# Nanobody mutations at the surface of CutA

The target is the bacterial divalent-cation tolerance protein CutA.

Target sequence: MAKKITIDTKTKYQLVLCTCPDEEIAINIAENIVAQRVAACVNVLPSVYSIYHWQDNVESAKETMILIKTTQEKYSALEKVISSLHPYEVPEVIALNIDNGLPEYLKWIGNSIN

Starting nanobody, numbered sequentially along the chain: DVQLQASGGGSVQAGGSLRLSCVASQNVSSLFSVGWYRQVPGSQRERVALIFDGKLQYAGSVEGRFTISRDNAKNSIYLQMNNLKPEDSAVYYCRAIDDDIYWGQGTQVTVSS

Predicted starting complex, target first:
């Protein structure tokens, strides 16, 4: 009996949101995760305001957000790079599944992180 | 699991030096990243120094005064702290990342004027 293992798995693409205290940190993280092939592309949004409760007060901070295109398979490695480089002890890192997208673009995401 | 044992804290006058050590239970060359954090009462831990991808990073407040290093033969991570200031007084923690995030026990640094 010939052993042929063909796994036909559907790639799960993800958009990962990460908030950084400033652009310098955001760009450093973005460059590292692309260089290590744990992300295909990163968009840097240079001005966001984070509004949250702190000690019973509503507070705000100006931050930088990065939008990371990757796959579910790469998420753990991606998170590890972010956790290493991010100055916060508990950084905002949230993954969203990409339900739909231009097929050639999604394929490009997968190919870029091989 | 990675176990980290930090030591080398103490009291010193401003302008003085201290060297913190952190011994890891695994080969330090196999850790994804290693670093030092510090905490004053009532605040969260802040990053002081990091080794990641062969590069060294420092908080702006300590750059030029502190040096992080790694000794693979001794499974140790060091923080050389020179030109210490009273605002450097804190509990210092080493951190390693491998499969998870691991913290050492704190070591107190007190800098008097």
């Amino acid at each position: 009996m010939a052993k042929k293992i063909t796994i036909d798995t559907k790639t799960k693409y993800q958009l990962v949101l990460c908030t950084c205290p400033d652009e310098e940190i955001a760009i450093n993280i973005a460059e590292n995760i692309v260089a290590q092939r744990v992300a295909a592309c990163v968009n840097v949004l240079p001005s966001v305001y984070s509004i949250y409760h702190w000690q019973d007060n509503v507070e705000s901070a100006k931050e930088t957000m990065i939008l990371i295109k990757t796959t579910q398979e790469k998420y753990s490695a991606l998170e590890k790079v972010i956790s290493s480089l991010h100055p916060y002890e508990v950084p905002e890192v949230i993954a969203l599944n990409i339900d739909n997208g231009l097929p050639e673009y999604l394929k490009w995401i997968g190919n870029s992180i091989n | 699991d990675v176990q980290l044992q930090a030591s080398g804290g103490g009291s010193v006058q401003a302008g003085g030096s201290l060297r913190l050590s952190c011994v890891a239970s695994q080969n330090v060359s196999s850790l994804f990243s290693v670093g030092w954090y510090r905490q004053v009462p009532g605040s969260q831990r802040e990053r002081v120094a990091l080794i990641f991808d062969g590069k060294l990073q420092y908080a702006g407040s300590v750059e030029g005064r502190f040096t992080i290093s790694r000794d693979n033969a001794k499974n140790s991570i060091y923080l050389q702290m020179n030109n210490l200031k009273p605002e450097d007084s804190a509990v210092y923690y080493c951190r390693a990342i491998d499969d998870d995030i691991y913290w050492g026990q704190g070591t107190q640094v007190t800098v008097s004027s």

All structures and outcomes here come from computational prediction and have not been tested experimentally.

## CDR1 and CDR3 along the target helix

Does F32S, in the binder's CDR1, improve or worsen binding to the target?

Prediction: It worsens it. F32 rests against K80 and V81 on a target helix, whereas the serine mutant has no reliable docked position. Serine is probably too small and polar to replace a ring lying over valine and the hydrocarbon stem of lysine. The starting design remains the current lead.

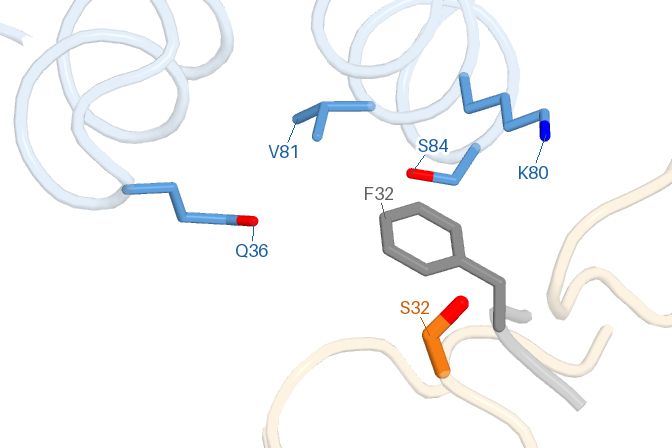
F32S near target Q36, K80, V81 and S84, with the old side chain gray, the new one orange and target residues blue. Here and below, any dashes link polar atoms that lie close in one sampled model; the text follows the consensus of the predictions, so the two can differ.

Would one expect the CDR3 mutant D98F to bind less well than the current lead?

Prediction: Yes, weaker binding is expected. D98 hydrogen-bonds to target K80 through its backbone, and the mutant cannot be placed with confidence. Phenylalanine has the same backbone atoms, so the cost may lie in loop shape or lost negative charge. D98 stays.

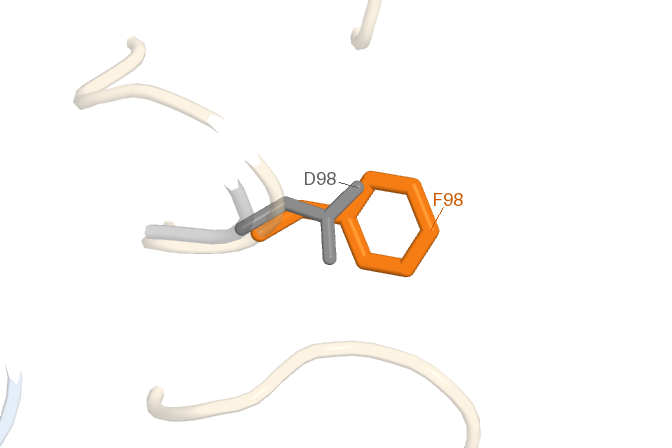
D98F, with no target residue near enough to be drawn.

What is the verdict on I97L, next door in CDR3?

Prediction: Unfavorable, with weaker binding. I97 sits against target S83 and S84, while leucine leaves the binding geometry uncertain. The two side chains are similar in size and hydrophobicity, which suggests that isoleucine's branch close to the backbone matters for the fit.

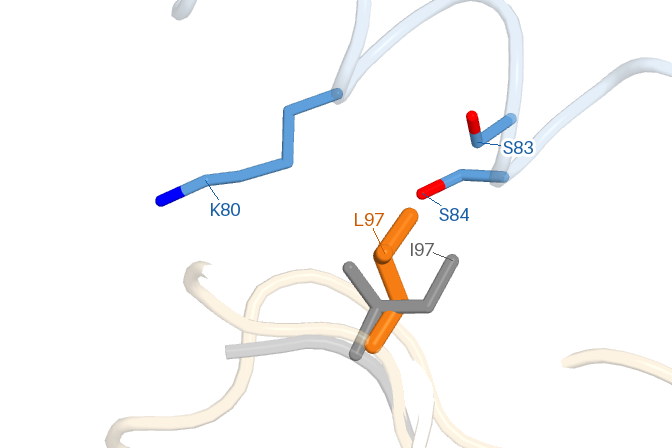
I97L, overlaid on the earlier design's pose, with target K80, S83 and S84.

## Position 50 in CDR2

What does L50T do to the strength of the complex?

Prediction: It strengthens it. Leucine packs against target L85, and threonine only grazes S84, but new contacts appear in the binder's framework. Y37 hydrogen-bonds to the backbone of target H86, and Q44 meets target Y88 and bonds to the backbone of E89. A shorter side chain may let the framework settle closer to this target loop. L50T becomes the current lead.

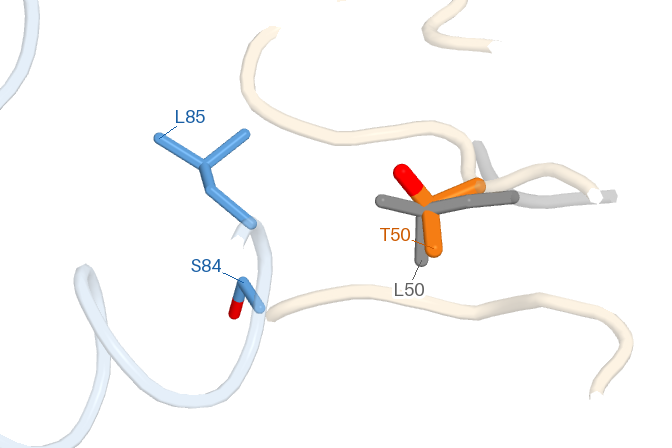
L50T beside target S84 and L85.

## CDR3 beside target S83

Does binding go down after the I101P mutation?

Prediction: No, it stays level. I101 only brushes target S83, and proline makes no lasting contact, so there seems little to lose. Elsewhere, binder D99 gains a salt bridge to target K80, while binder Y37 loses its bond to target H86. The mutation is not kept.

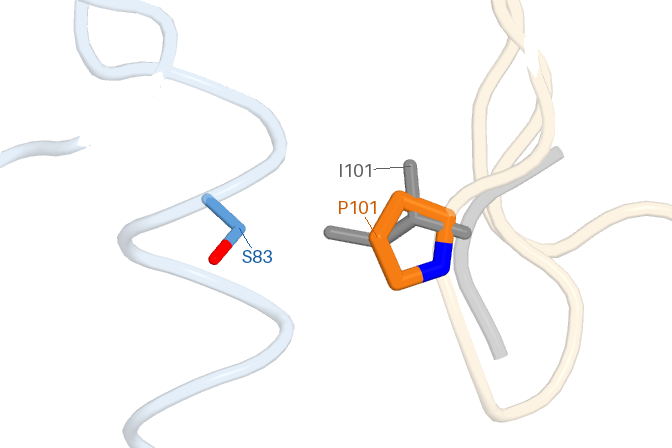
I101P beside target S83.

Does I101Y improve or worsen binding to the target?

Prediction: It improves it. Where isoleucine hardly reaches the target, tyrosine lies against S83 and hydrogen-bonds to both E79 and S83. A long ring with a hydroxyl tip appears well suited to this polar patch. The gain comes even though binder Y37 loses its bond to target H86 and binder Q44 leaves target Y88. The current lead is now L50T/I101Y.

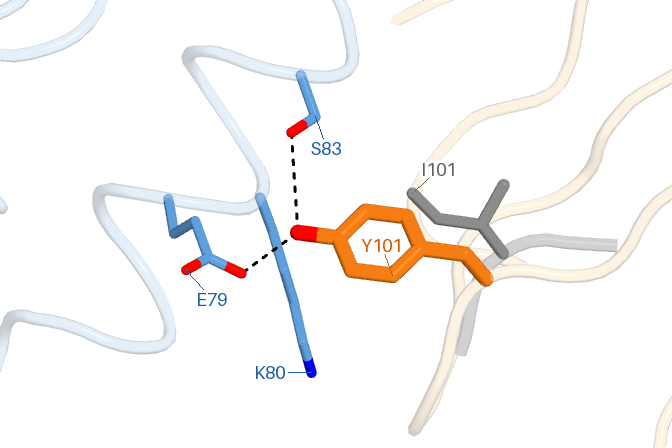
I101Y with target E79, K80 and S83.

Should I97Q be expected to bind more weakly than the current lead?

Prediction: Yes, much more weakly. In the current lead, I97 nestles against target K80 and S83, but with glutamine no dependable pose emerges. Taken with the leucine result, this suggests that the site depends on isoleucine's shape, and that a flexible, polar replacement suits it even less.

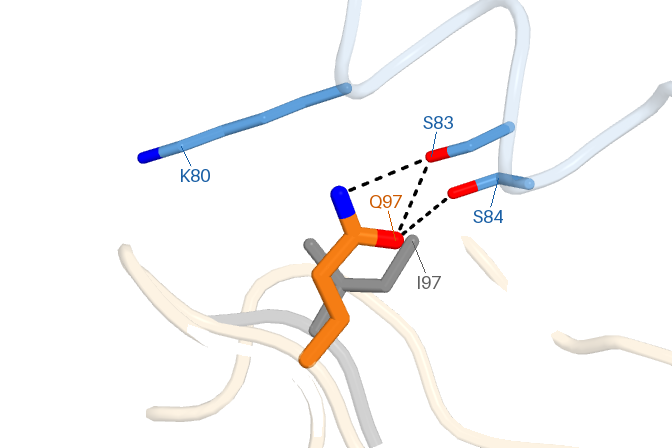
I97Q with target K80, S83 and S84.

## The CDR1 and CDR2 face

What is the verdict on the double mutant V34I/T50V?

Prediction: Favorable, with improved binding. Binder position 34 has no persistent target contact before or after. T50, which in the current lead hydrogen-bonds to the backbone of target S84, becomes a valine lightly touching S84 and L85. Binder Q44 regains target Y88, and binder R47 now packs against target L85 as binder Q57 leaves it.

Valine keeps threonine's shape and may suit a leucine neighbor better, while I34 could adjust the nanobody's internal packing. Neither mutation is tested alone, so the credit cannot be divided. Both are carried forward, making the current lead V34I/L50V/I101Y relative to the start.

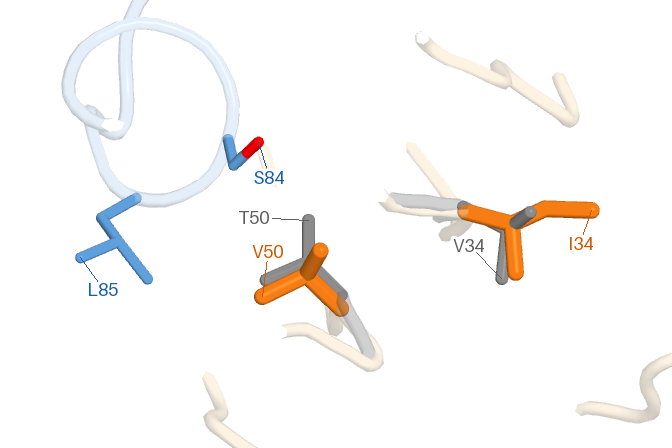
T50V and V34I, with target S84 and L85.

How does F32Y affect the strength of the complex?

Prediction: It weakens it. Tyrosine covers target K80 and V81 just as phenylalanine does, so the contacts do not explain the decline. One possibility is that the added hydroxyl is partly buried without a hydrogen-bond partner. F32 stays.

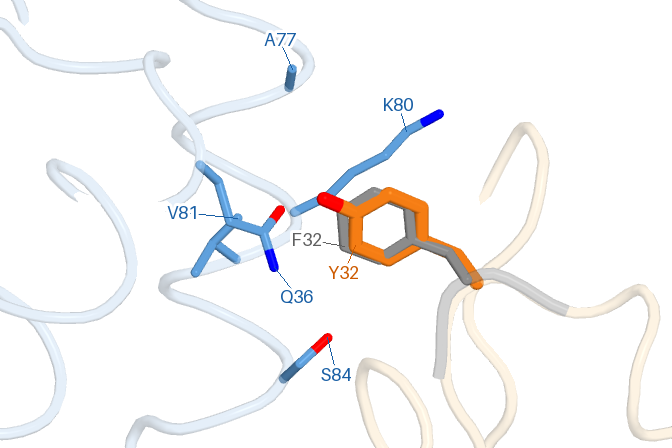
F32Y with target Q36, A77, K80, V81 and S84.

## Position 28 and the CDR3 loop

After V28I/D99N, does binding fall?

Prediction: No, it holds about level. Binder position 28, in CDR1, has no stable contact with the target as either valine or isoleucine. At position 99, aspartate and asparagine both just skim target K80. These look like conservative changes at the margin of the interface, and the current lead stands.

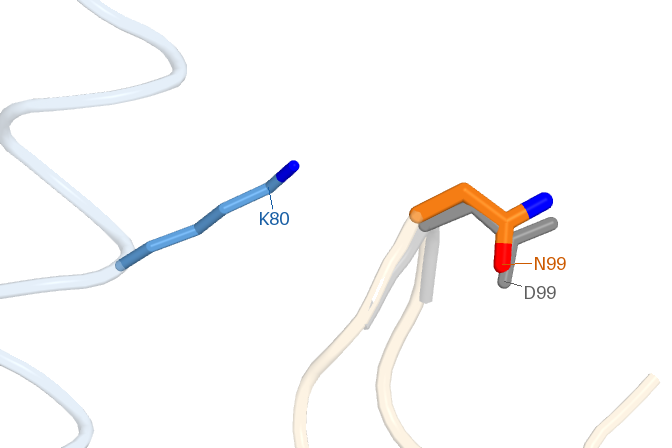
The D99N mutation of V28I/D99N, beside target K80.

Does R95Y/D99G help or hurt binding?

Prediction: It hurts it greatly. In the current lead, R95 hydrogen-bonds to the backbone of target S83, and D99 lightly touches target K80. The double mutant finds no convincing placement. Tyrosine may fail to reproduce arginine's bond, and glycine may loosen CDR3, but this mutant cannot separate the two effects.

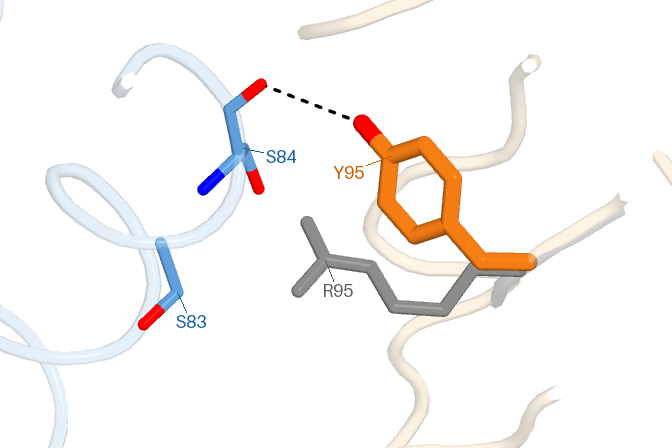
The R95Y mutation of R95Y/D99G, with target S83 and S84.

Would one anticipate weaker binding from D99N alone?

Prediction: No, comparable binding is anticipated. Asparagine keeps the same glancing contact with target K80. Although an aspartate near a lysine might look important, the charge at this position appears to add little. The current lead keeps D99.

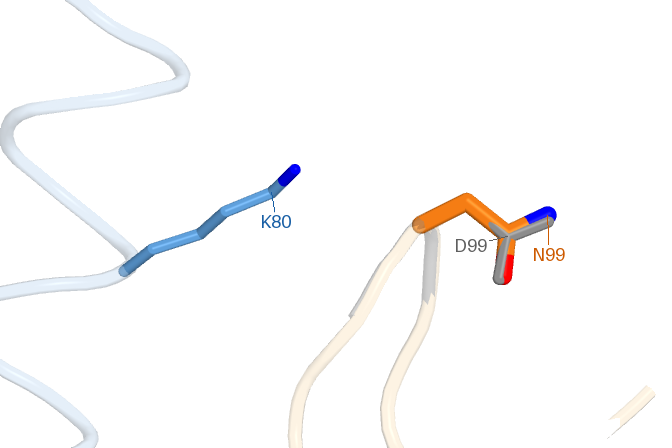
D99N beside target K80.

## CDR2 and CDR3 around target S83 to L85

What is the verdict on F52R in CDR2?

Prediction: Strongly unfavorable, with much weaker binding. F52 fits against target Q36, V81, S84 and L85, and the arginine mutant has no well-defined pose. The likely reason is that a flat, nonpolar ring covers V81 and L85 well, whereas arginine brings a charge to a patch with no acidic residue to balance it.

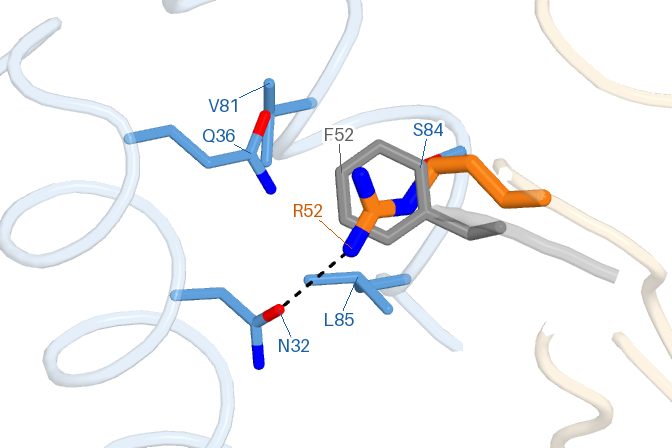
F52R with target N32, Q36, V81, S84 and L85.

What effect does R95T have on the strength of the complex?

Prediction: It weakens it severely. R95's hydrogen bond to the backbone of target S83 disappears, and threonine, probably too short to reach, makes no consistent contact. Binder Q44 also loses its bond to the backbone of target V90, and binder R45 loses a backbone bond to target E89. Changing R95 alone is thus enough for a large predicted loss, though this does not show that D99G is harmless.

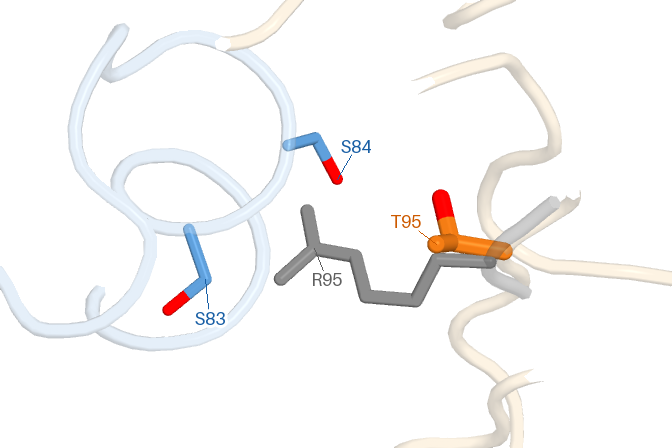
R95T with target S83 and S84.

## Position 28 in CDR1

Does binding drop with V28I on its own?

Prediction: No, it is essentially unchanged. Neither side chain stays in contact with the target, so the extra carbon presumably has nothing to act on at the interface. V28I and D99N therefore each look neutral, separately as well as together. V28 stays.

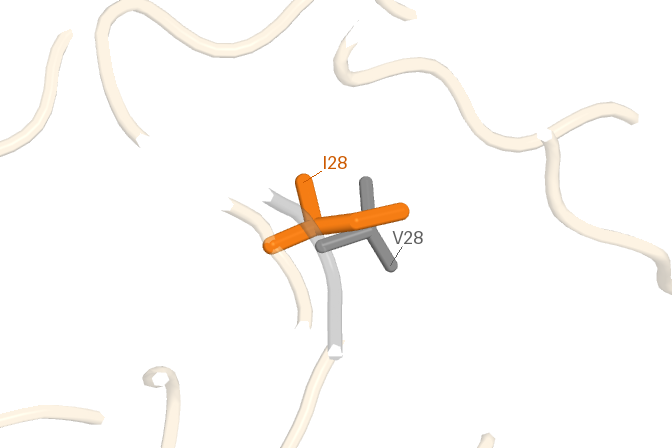
V28I, with no target residue within drawing distance.

## Positions 52 and 97

Does F52W/I97V improve or worsen binding?

Prediction: It worsens it. Tryptophan retains F52's contacts with target Q36, V81, S84 and L85 and also reaches N32. Valine retains I97's contact with target K80 but loses S83. Binder R95 gains a hydrogen bond to target S83, while binder Y101 loses its own.

The larger ring may shift the binder, or the smaller valine may leave a gap, and neither can be singled out. Reaching more of the target with one side chain does not guarantee better predicted binding. The pair is not kept.

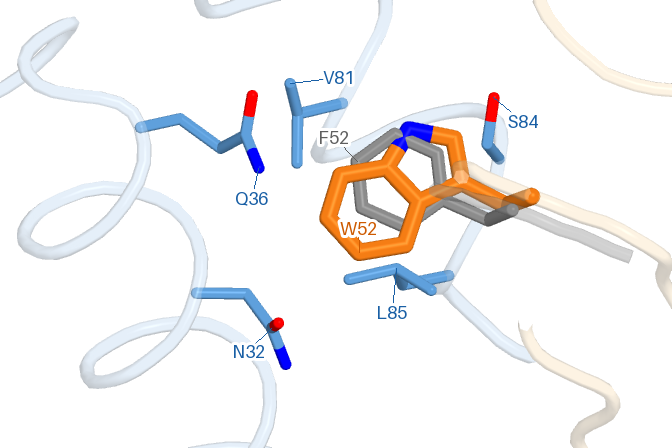
The F52W mutation of F52W/I97V, with target N32, Q36, V81, S84 and L85.

## The resulting complex

The best design overall is V34I/L50V/I101Y. It is predicted to bind far better than the starting nanobody, with moderate confidence in the modelled interface.

Its sequence: DVQLQASGGGSVQAGGSLRLSCVASQNVSSLFSIGWYRQVPGSQRERVAVIFDGKLQYAGSVEGRFTISRDNAKNSIYLQMNNLKPEDSAVYYCRAIDDDYYWGQGTQVTVSS

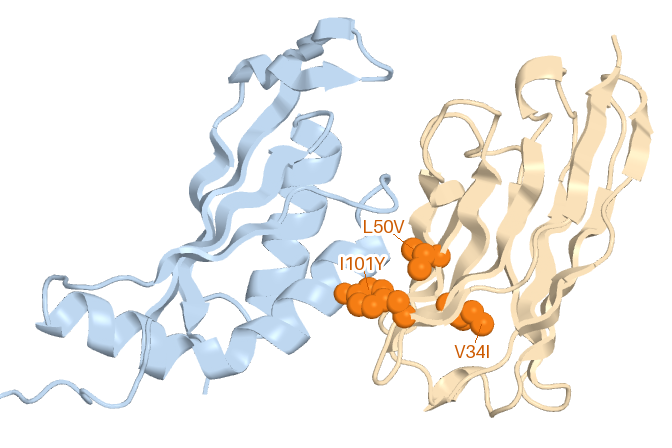
The whole final complex, with the target pale blue, the binder pale orange and the side chains that differ from the start as orange spheres.

## What CutA wants from a binder

The predictions favor a binder that covers the target helix from E79 to L85 with closely fitting nonpolar side chains. That means phenylalanine at binder position 32 over K80 and V81, phenylalanine at 52 over Q36, V81, S84 and L85, and isoleucine at 97 against K80 and S83. At position 50, a small branched residue is preferred to leucine, with valine alongside I34 the best combination tried.

They also favor hydrogen bonds along that helix. Binder R95 reaches the backbone of target S83, Y101 reaches target E79 and S83, and the backbone of D98 meets target K80. On the following target loop, binder Q44, R45, R47 and W103 together hold P87 to V90, including a salt bridge from R45 to E89, although these framework positions are not mutated here.

The changes to avoid, according to the predictions, are serine or tyrosine at binder position 32, arginine at 52, threonine at 95, leucine or glutamine at 97 and phenylalanine at 98, along with the pairs R95Y/D99G and F52W/I97V. Conservative swaps at the peripheral positions 28 and 99 are expected to make little difference.